# Interface edits in a minibinder against a Cytophagales response regulator

The starting design is a 91-residue minibinder with three helices, set against a two-component system response regulator from Cytophagales. Every structure and every effect described here is computed rather than measured.

Target sequence, possibly one domain of the protein: MIAPFQTRFIHILLADDDEDDRFLIKEAFQRQFTNCQVSTVDNGEELLDFLNDYDQEEAFNRQLPDLILLDLNMPRLDGRNALKLIKQNPAWRHIPIIIMTTSDASPDIELSYLNGANSFITKPATFQQLTHVASVIGQYWFDVVTTCNHTVEK

Starting design: SDDEKLELQILKILFVLALAWLISELREAKSEEDLEEVREEAKEFFEYFFEKAEELSDEEFAEKFKDIIKINKDNFKEALEVYRERLKKKQ

Folding the sequences together gives this model.
């Protein structure tokens, strides 16, 4: 029975202006992890609005995300600027931010970490790679949790 | 090779998921005892990934990934204090 470690809900906020990428990433996570919800926004301004709505609407079970996946290249407020603003805000800077983008340029990587990104991931090139990654993650995640969590069957 | 790069990406994504899981557990904590349990789980997850980084043959990636793990371990300690303070304010 593997249900106990699978019952905790993880809320991921994905900020990416590419409709296909938003759909594929959301599907990959939610299909492989039944305890994962992916909310999406398509630019940095919507990202900040999402975070501000939590601070203003206590009564309706809206929660800050546990993790933000952030694309760098977005319209309006781009991901580089959104990263800075979030990490400068004491109410939000504890939320892990993973840059997930097509760029692998060293300046983007270095600047992202300088501005407080928790990790930097170059997007897989194909949907087959993404679905393979998600499948392998599911297998390894089960092994990691059972190894590190002593409350699972002995 | 492309396969080796993919395996390194998988390792980074697993680490990201561990961070998300740990933050989710902080969010659900209702007592100091819960926070201590999360702290212990976090210690095991960070040690697990540090050991995985030590096993990598790509020395440049391994050093960068170990640095990322250390930074995020420090960031998690700060997050734990944020949630401890929130818990105190609710009481």

Helix 1 supplies most of the interface. Its Ile10, Ile13, Leu14 and Leu17 lie across a hydrophobic target surface that includes Ile121, Val136, Ile137 and Trp141. Further along, binder Trp21 rests against target Phe5, Arg8, Ile10 and Trp141, while binder Glu25 and Arg27 form salt bridges with target Arg8 and Asp66, respectively. Helix 2 sets Phe45 and Tyr48 against target Cys148 and Val144, and Asn72 of helix 3 hydrogen-bonds to target Asn118.

Trial 1. The edits are I10A+L17M+D67I, and predicted binding rises sharply. Binder Ala10 meets target Val133 as well as Val136, and the flexible Met17 reaches target Phe33 while keeping Ile137 and Trp141. Binder position 67 makes no lasting contact before or after. Binder Leu6 also gains target Gln129 and His132, and binder Gln9 gains target Ile121, perhaps because the small alanine lets helix 1 settle closer. No edit can be credited alone, and all three enter the working design.

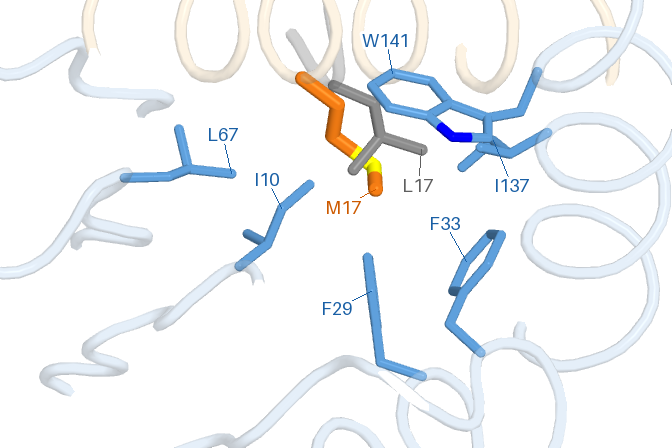
L17M with target Phe29, Phe33, Ile137 and Trp141, showing the old side chain in gray, the new one in orange and target residues in blue. Dashes in these pictures mark polar contacts in a single prediction; a bond that most other predictions lack is treated as absent in the text.

Trial 2. With D3E, the binder's modelled hold on the target loosens greatly. Binder Asp3 has no stable partner, and the longer glutamate only grazes target His132. Elsewhere, binder Met17 gains target Phe29, but binder Tyr48 stops packing against target Asp143 and binder Asn72 loses its hydrogen bond to the backbone of target Asn118. These distant shifts do not readily explain so large an effect. Asp3 stays.

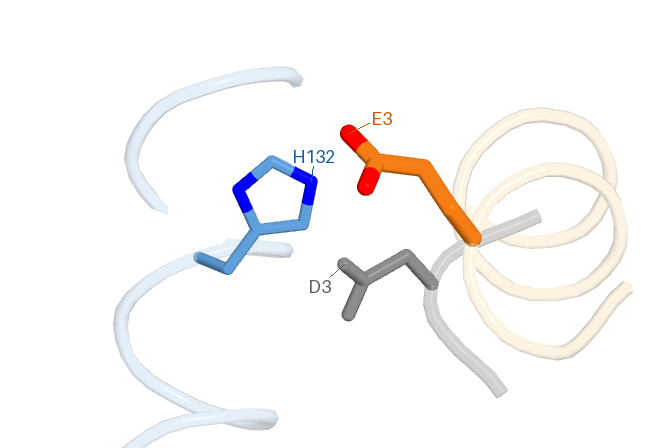
D3E beside target His132.

Trial 3. Once A10S+Y48F+R86K is made, the predicted interaction is badly undermined. Binder Ser10 loses target Val133 and brings a hydroxyl to a nonpolar patch. Binder Phe48, lacking tyrosine's hydroxyl, loses both the hydrogen bond and the packing with target Asp143, and binder Lys86 gives up a faint contact with target Pro90. Burying the polar serine is a plausible cost, although the edits are not separated here. None is kept.

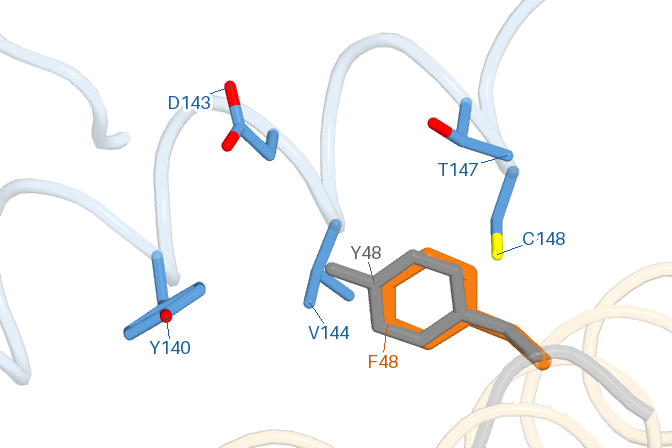
Y48F with target Asp143, Val144 and Thr147.

Trial 4. Y48M leaves computed target engagement comparable to that of the working design. The binder's methionine still covers target Val144 and Thr147, but neither bonds to nor packs against Asp143. Nonpolar coverage may therefore matter more here than the hydrogen bond, whose loss alone seems unlikely to explain trial 3. The working design retains Tyr48.

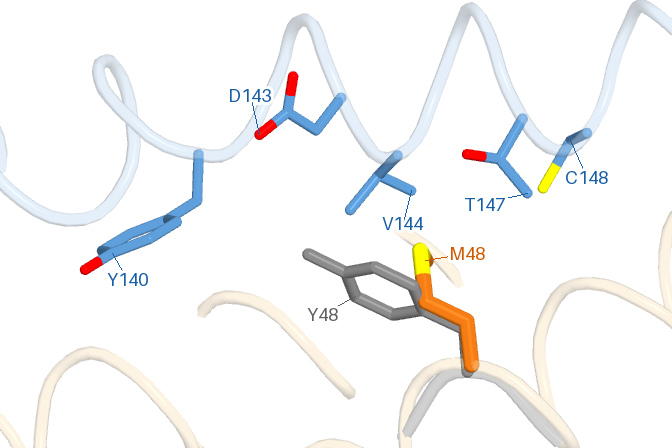
Y48M with target Asp143, Val144 and Thr147.

Trial 5. The edits are S24Q+F45W+N72R, and predicted binding drops steeply. In the working design, binder Ser24 lightly touches target Arg8 and Asp66, binder Phe45 lies against target Val144 and Cys148, and binder Asn72 hydrogen-bonds to the backbone and side chain of target Asn118. The variant cannot be placed reliably, so its contacts are unknown. All three replacements are larger, and arginine is unlikely to reproduce asparagine's short-range bonds. The edits are discarded.

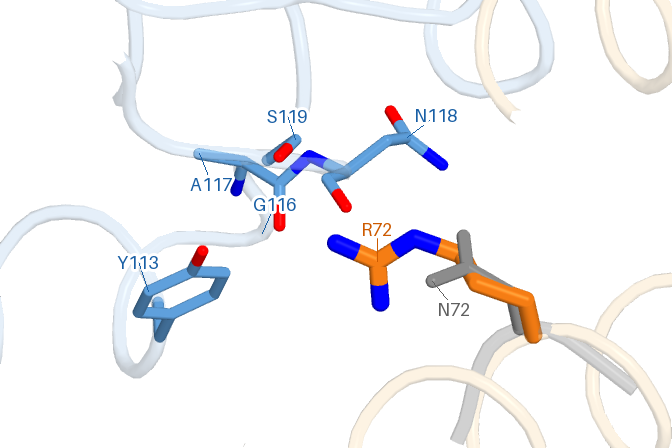
N72R laid onto the working design's pose, with target Tyr113, Gly116 and Asn118.

Trial 6. With K12M+I13V+E28Y, the predicted hold loosens. Binder Lys12 hydrogen-bonds to the backbone of target Phe120, which a methionine side chain cannot do in its place. The shorter binder Val13 keeps target Ile121 and Ile137 but no longer reaches Phe29 or Ile98. Binder Tyr28 trades a salt bridge with target Arg8 for packing against Arg8 and Arg62. Any of these losses could contribute, and the working design is unchanged.

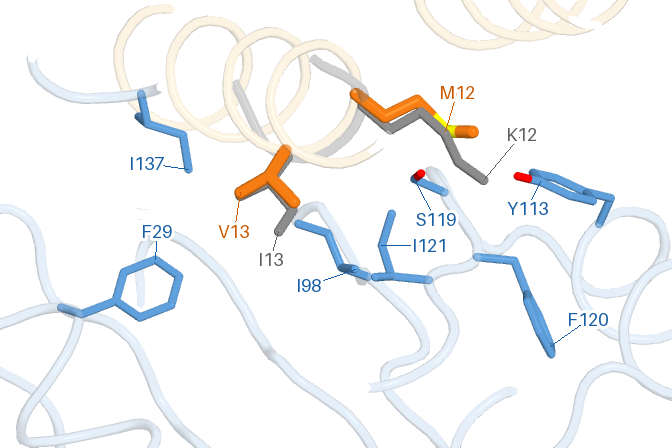
K12M+I13V with target Phe29, Ile98, Phe120 and Ile121.

Trial 7. Once A20P is made, the modelled interaction is severely weakened. Alanine and proline both sit against target Asp66, so the contacts offer no explanation. The likely cause lies in the binder's backbone: proline lacks the amide hydrogen that a helix needs and may distort helix 1 within the interface. Ala20 stays.

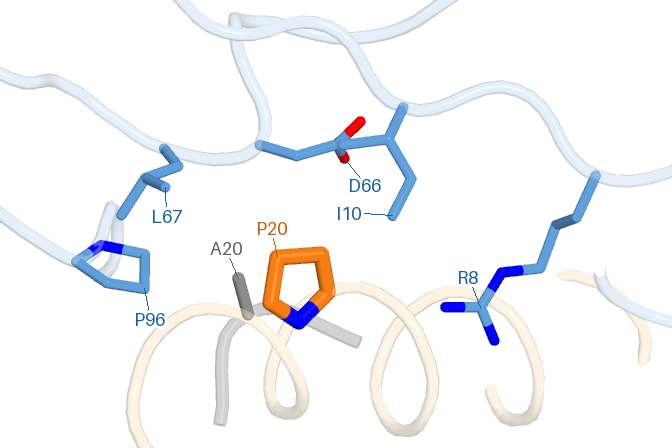
A20P with target Arg8, Asp66 and Pro96.

Trial 8. L6Q+E44Y+Y48E greatly reduces predicted engagement relative to the working design. Beforehand, binder Leu6 nestles among target Pro124, Gln129, His132 and Val133, binder Glu44 meets target Cys148, and binder Tyr48 covers target Val144 and Thr147. No dependable arrangement emerges for the variant. Polar side chains at positions 6 and 48 probably suit these packing sites poorly, but the bulkier Tyr44 may also contribute. None is carried forward.

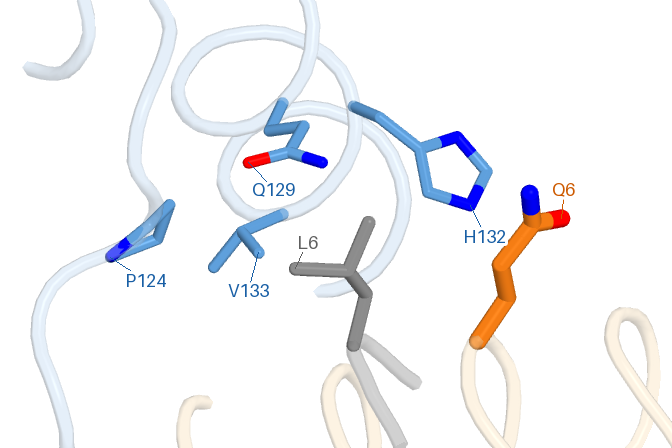
L6Q laid onto the working design's pose, with target Pro124, Gln129, His132 and Val133.

Trial 9. The edits are V16K+A18W+E44Y, and computed binding falls sharply. Binder Val16 normally contacts target Ile98 and Asn118, while binder Ala18 lies against target Trp141. The variant's placement is too uncertain to assign new contacts. Lysine may bury a charge and tryptophan may crowd a tight spot, while E44Y, shared with trial 8, again cannot be judged separately. All three are dropped.

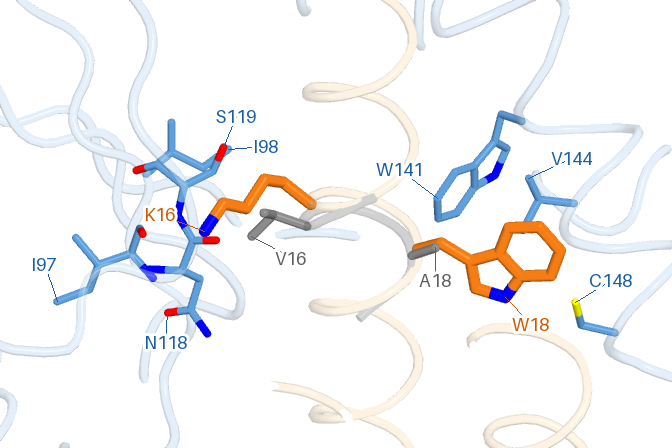
V16K+A18W laid onto the working design's pose, with target Ile98, Asn118 and Trp141.

Trial 10. With N75H, the binder's predicted hold tightens. Binder Asn75 has no persistent target contact, whereas histidine brushes target Asn118, and binder Val82 now meets target His94. The ring may help seat helix 3, although such light contacts explain the gain only partly. His75 joins the working design.

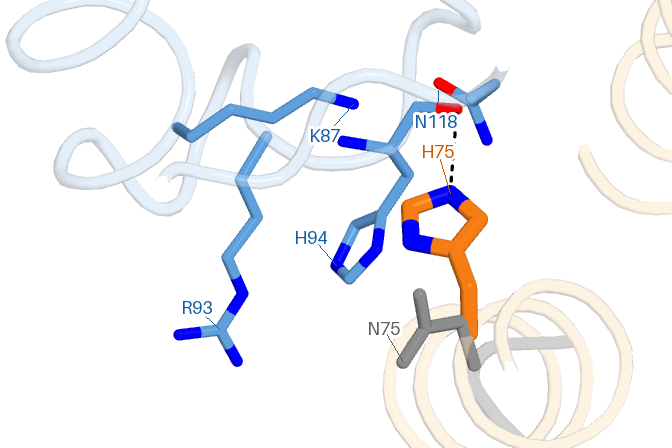
N75H with target Arg93, His94 and Asn118.

Trial 11. Once A10L is made, the modelled interaction is undermined. Binder Leu10 keeps target Val133 and Val136 and adds Ile137, yet nearby binder Ile13 loses target Ile98. A larger side chain may prop the helix away from the surface even while touching more of it, a reading consistent with the removal of isoleucine in trial 1. Ala10 is retained.

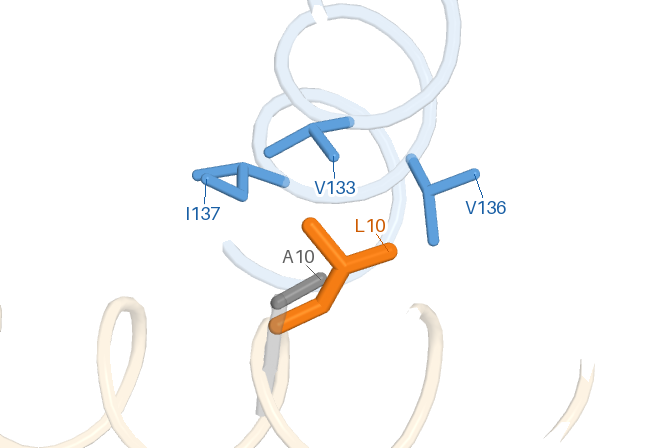
A10L with target Val133, Val136 and Ile137.

Trial 12. I13M+L14M+A18G leaves predicted engagement far below that of the working design. Binder Met13 adds target Met100, but binder Met14 shifts from target Trp141 and Val144 to Ile137 and Tyr140, and binder Gly18 only skims target Trp141 and Val144. Binder Ala10, Lys12 and Val16 also lose packing. Reduced coverage of the target tryptophan and glycine's weak helix preference are both plausible causes. The edits are not kept.

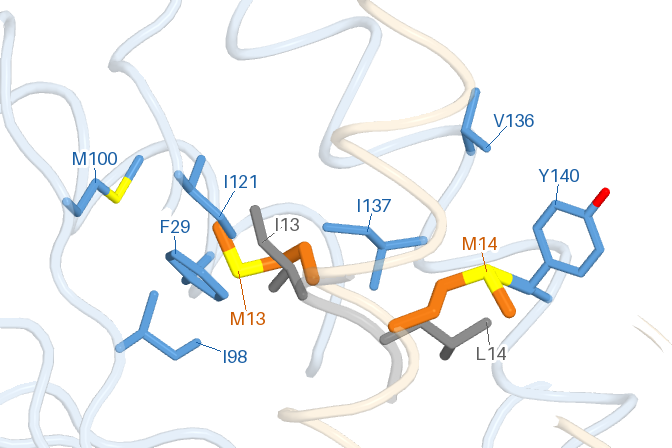
I13M+L14M with target Phe29, Met100, Ile137 and Tyr140.

Trial 13. The edit is K12R, and expected binding drops steeply. Binder Lys12 bonds to the backbone of target Phe120 and lies along Ile121, whereas arginine makes only glancing contact with these residues and Ser119. Binder Met17 also loses target Phe33. Since arginine keeps the charge yet loses the bond, as methionine does in trial 6, the site appears to favor lysine's particular reach and compact amino group. Lys12 stays.

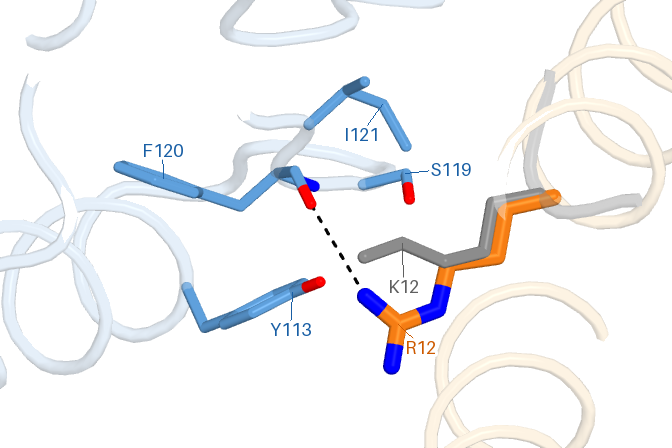
K12R with target Ser119, Phe120 and Ile121.

Trial 14. With R27Q, the computed hold loosens. The salt bridge from binder Arg27 to target Asp66 gives way to a marginal contact, and binder Tyr48 and Val82 lose target Thr147 and His94, respectively. Neutral, shorter glutamine probably cannot replace the charge pairing at this target loop. Arg27 remains.

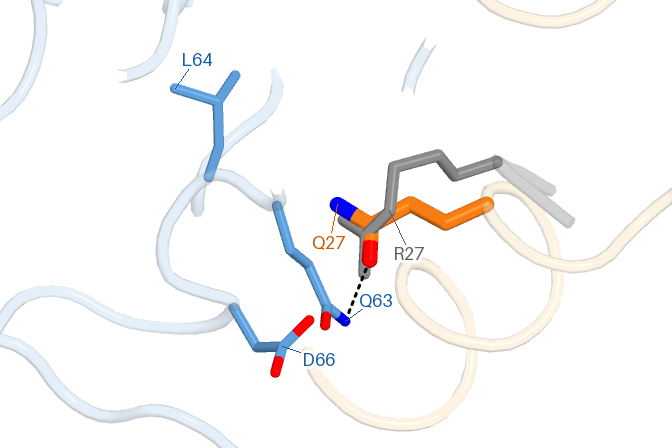
R27Q with target Gln63, Leu64 and Asp66.

Trial 15. Once W21L is made, the predicted interaction is strengthened. In the working design, binder Trp21 contacts target Phe5 and the polar Arg8 and Asn149. Leucine keeps target Phe5 and instead meets target Ile10 and Trp141, suggesting that the smaller side chain fits better into this hydrophobic cluster. On helix 3, binder Tyr83 gains a hydrogen bond to target His94 as binder Ala79 and Val82 lose contact with it. Leu21 is carried forward.

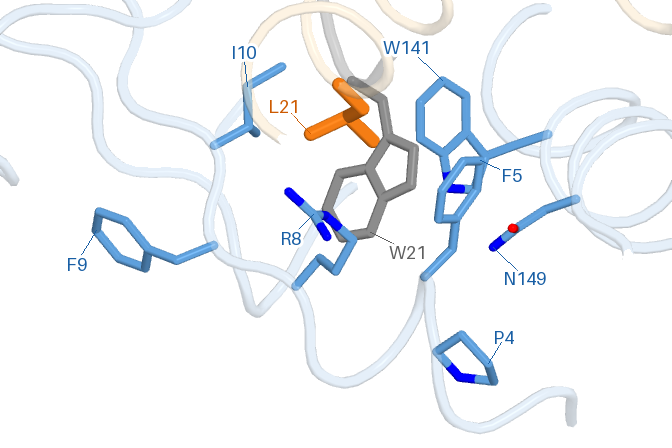
W21L with target Phe5, Arg8, Ile10, Trp141 and Asn149.

The best design overall carries I10A+L17M+W21L+D67I+N75H. It is predicted to bind far better than the starting design, and its interface is modelled with confidence.

Final design: SDDEKLELQALKILFVMALALLISELREAKSEEDLEEVREEAKEFFEYFFEKAEELSDEEFAEKFKIIIKINKDHFKEALEVYRERLKKKQ

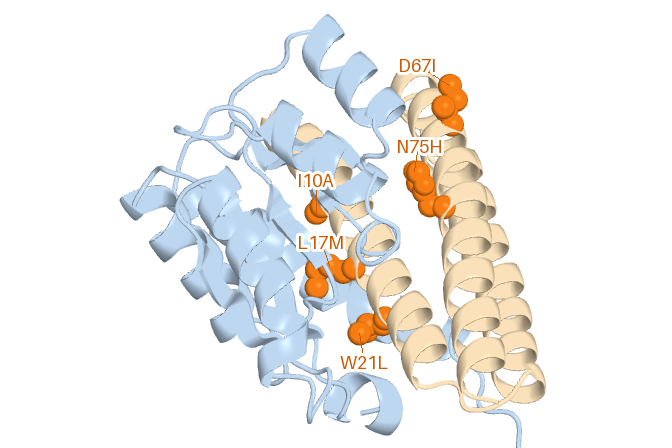
The whole final complex, with the target in pale blue, the binder in pale orange and the side chains that differ from the start as orange spheres.

The predictions favor a binder helix whose nonpolar face closely matches the target surface around Phe29, Ile121, Val133, Ile137 and Trp141. Binder Leu6, Ile13, Leu14, Val16, Met17 and Leu21 supply medium-sized hydrophobic side chains, with alanine at positions 10, 18 and 20. Single edits support alanine over leucine at 10, alanine over proline at 20 and leucine over tryptophan at 21. The other preferences on this face rest on grouped edits and contacts.

Around that face, the predictions favor specific polar partners: binder Lys12 for the backbone of target Phe120, and binder Arg27 for target Asp66. The best design also pairs Glu25 and Glu28 with target Arg8, and Asn72 with target Asn118, though none is tested alone. Histidine is preferred to asparagine at binder position 75, and either tyrosine or methionine serves at 48. The changes to avoid are proline within helix 1, extra bulk at 10, arginine at 12, loss of the charge at 27 and, for unclear reasons, glutamate at 3. With less certainty, the predictions also disfavor polar residues at the hydrophobic positions, and glycine or tryptophan at 18.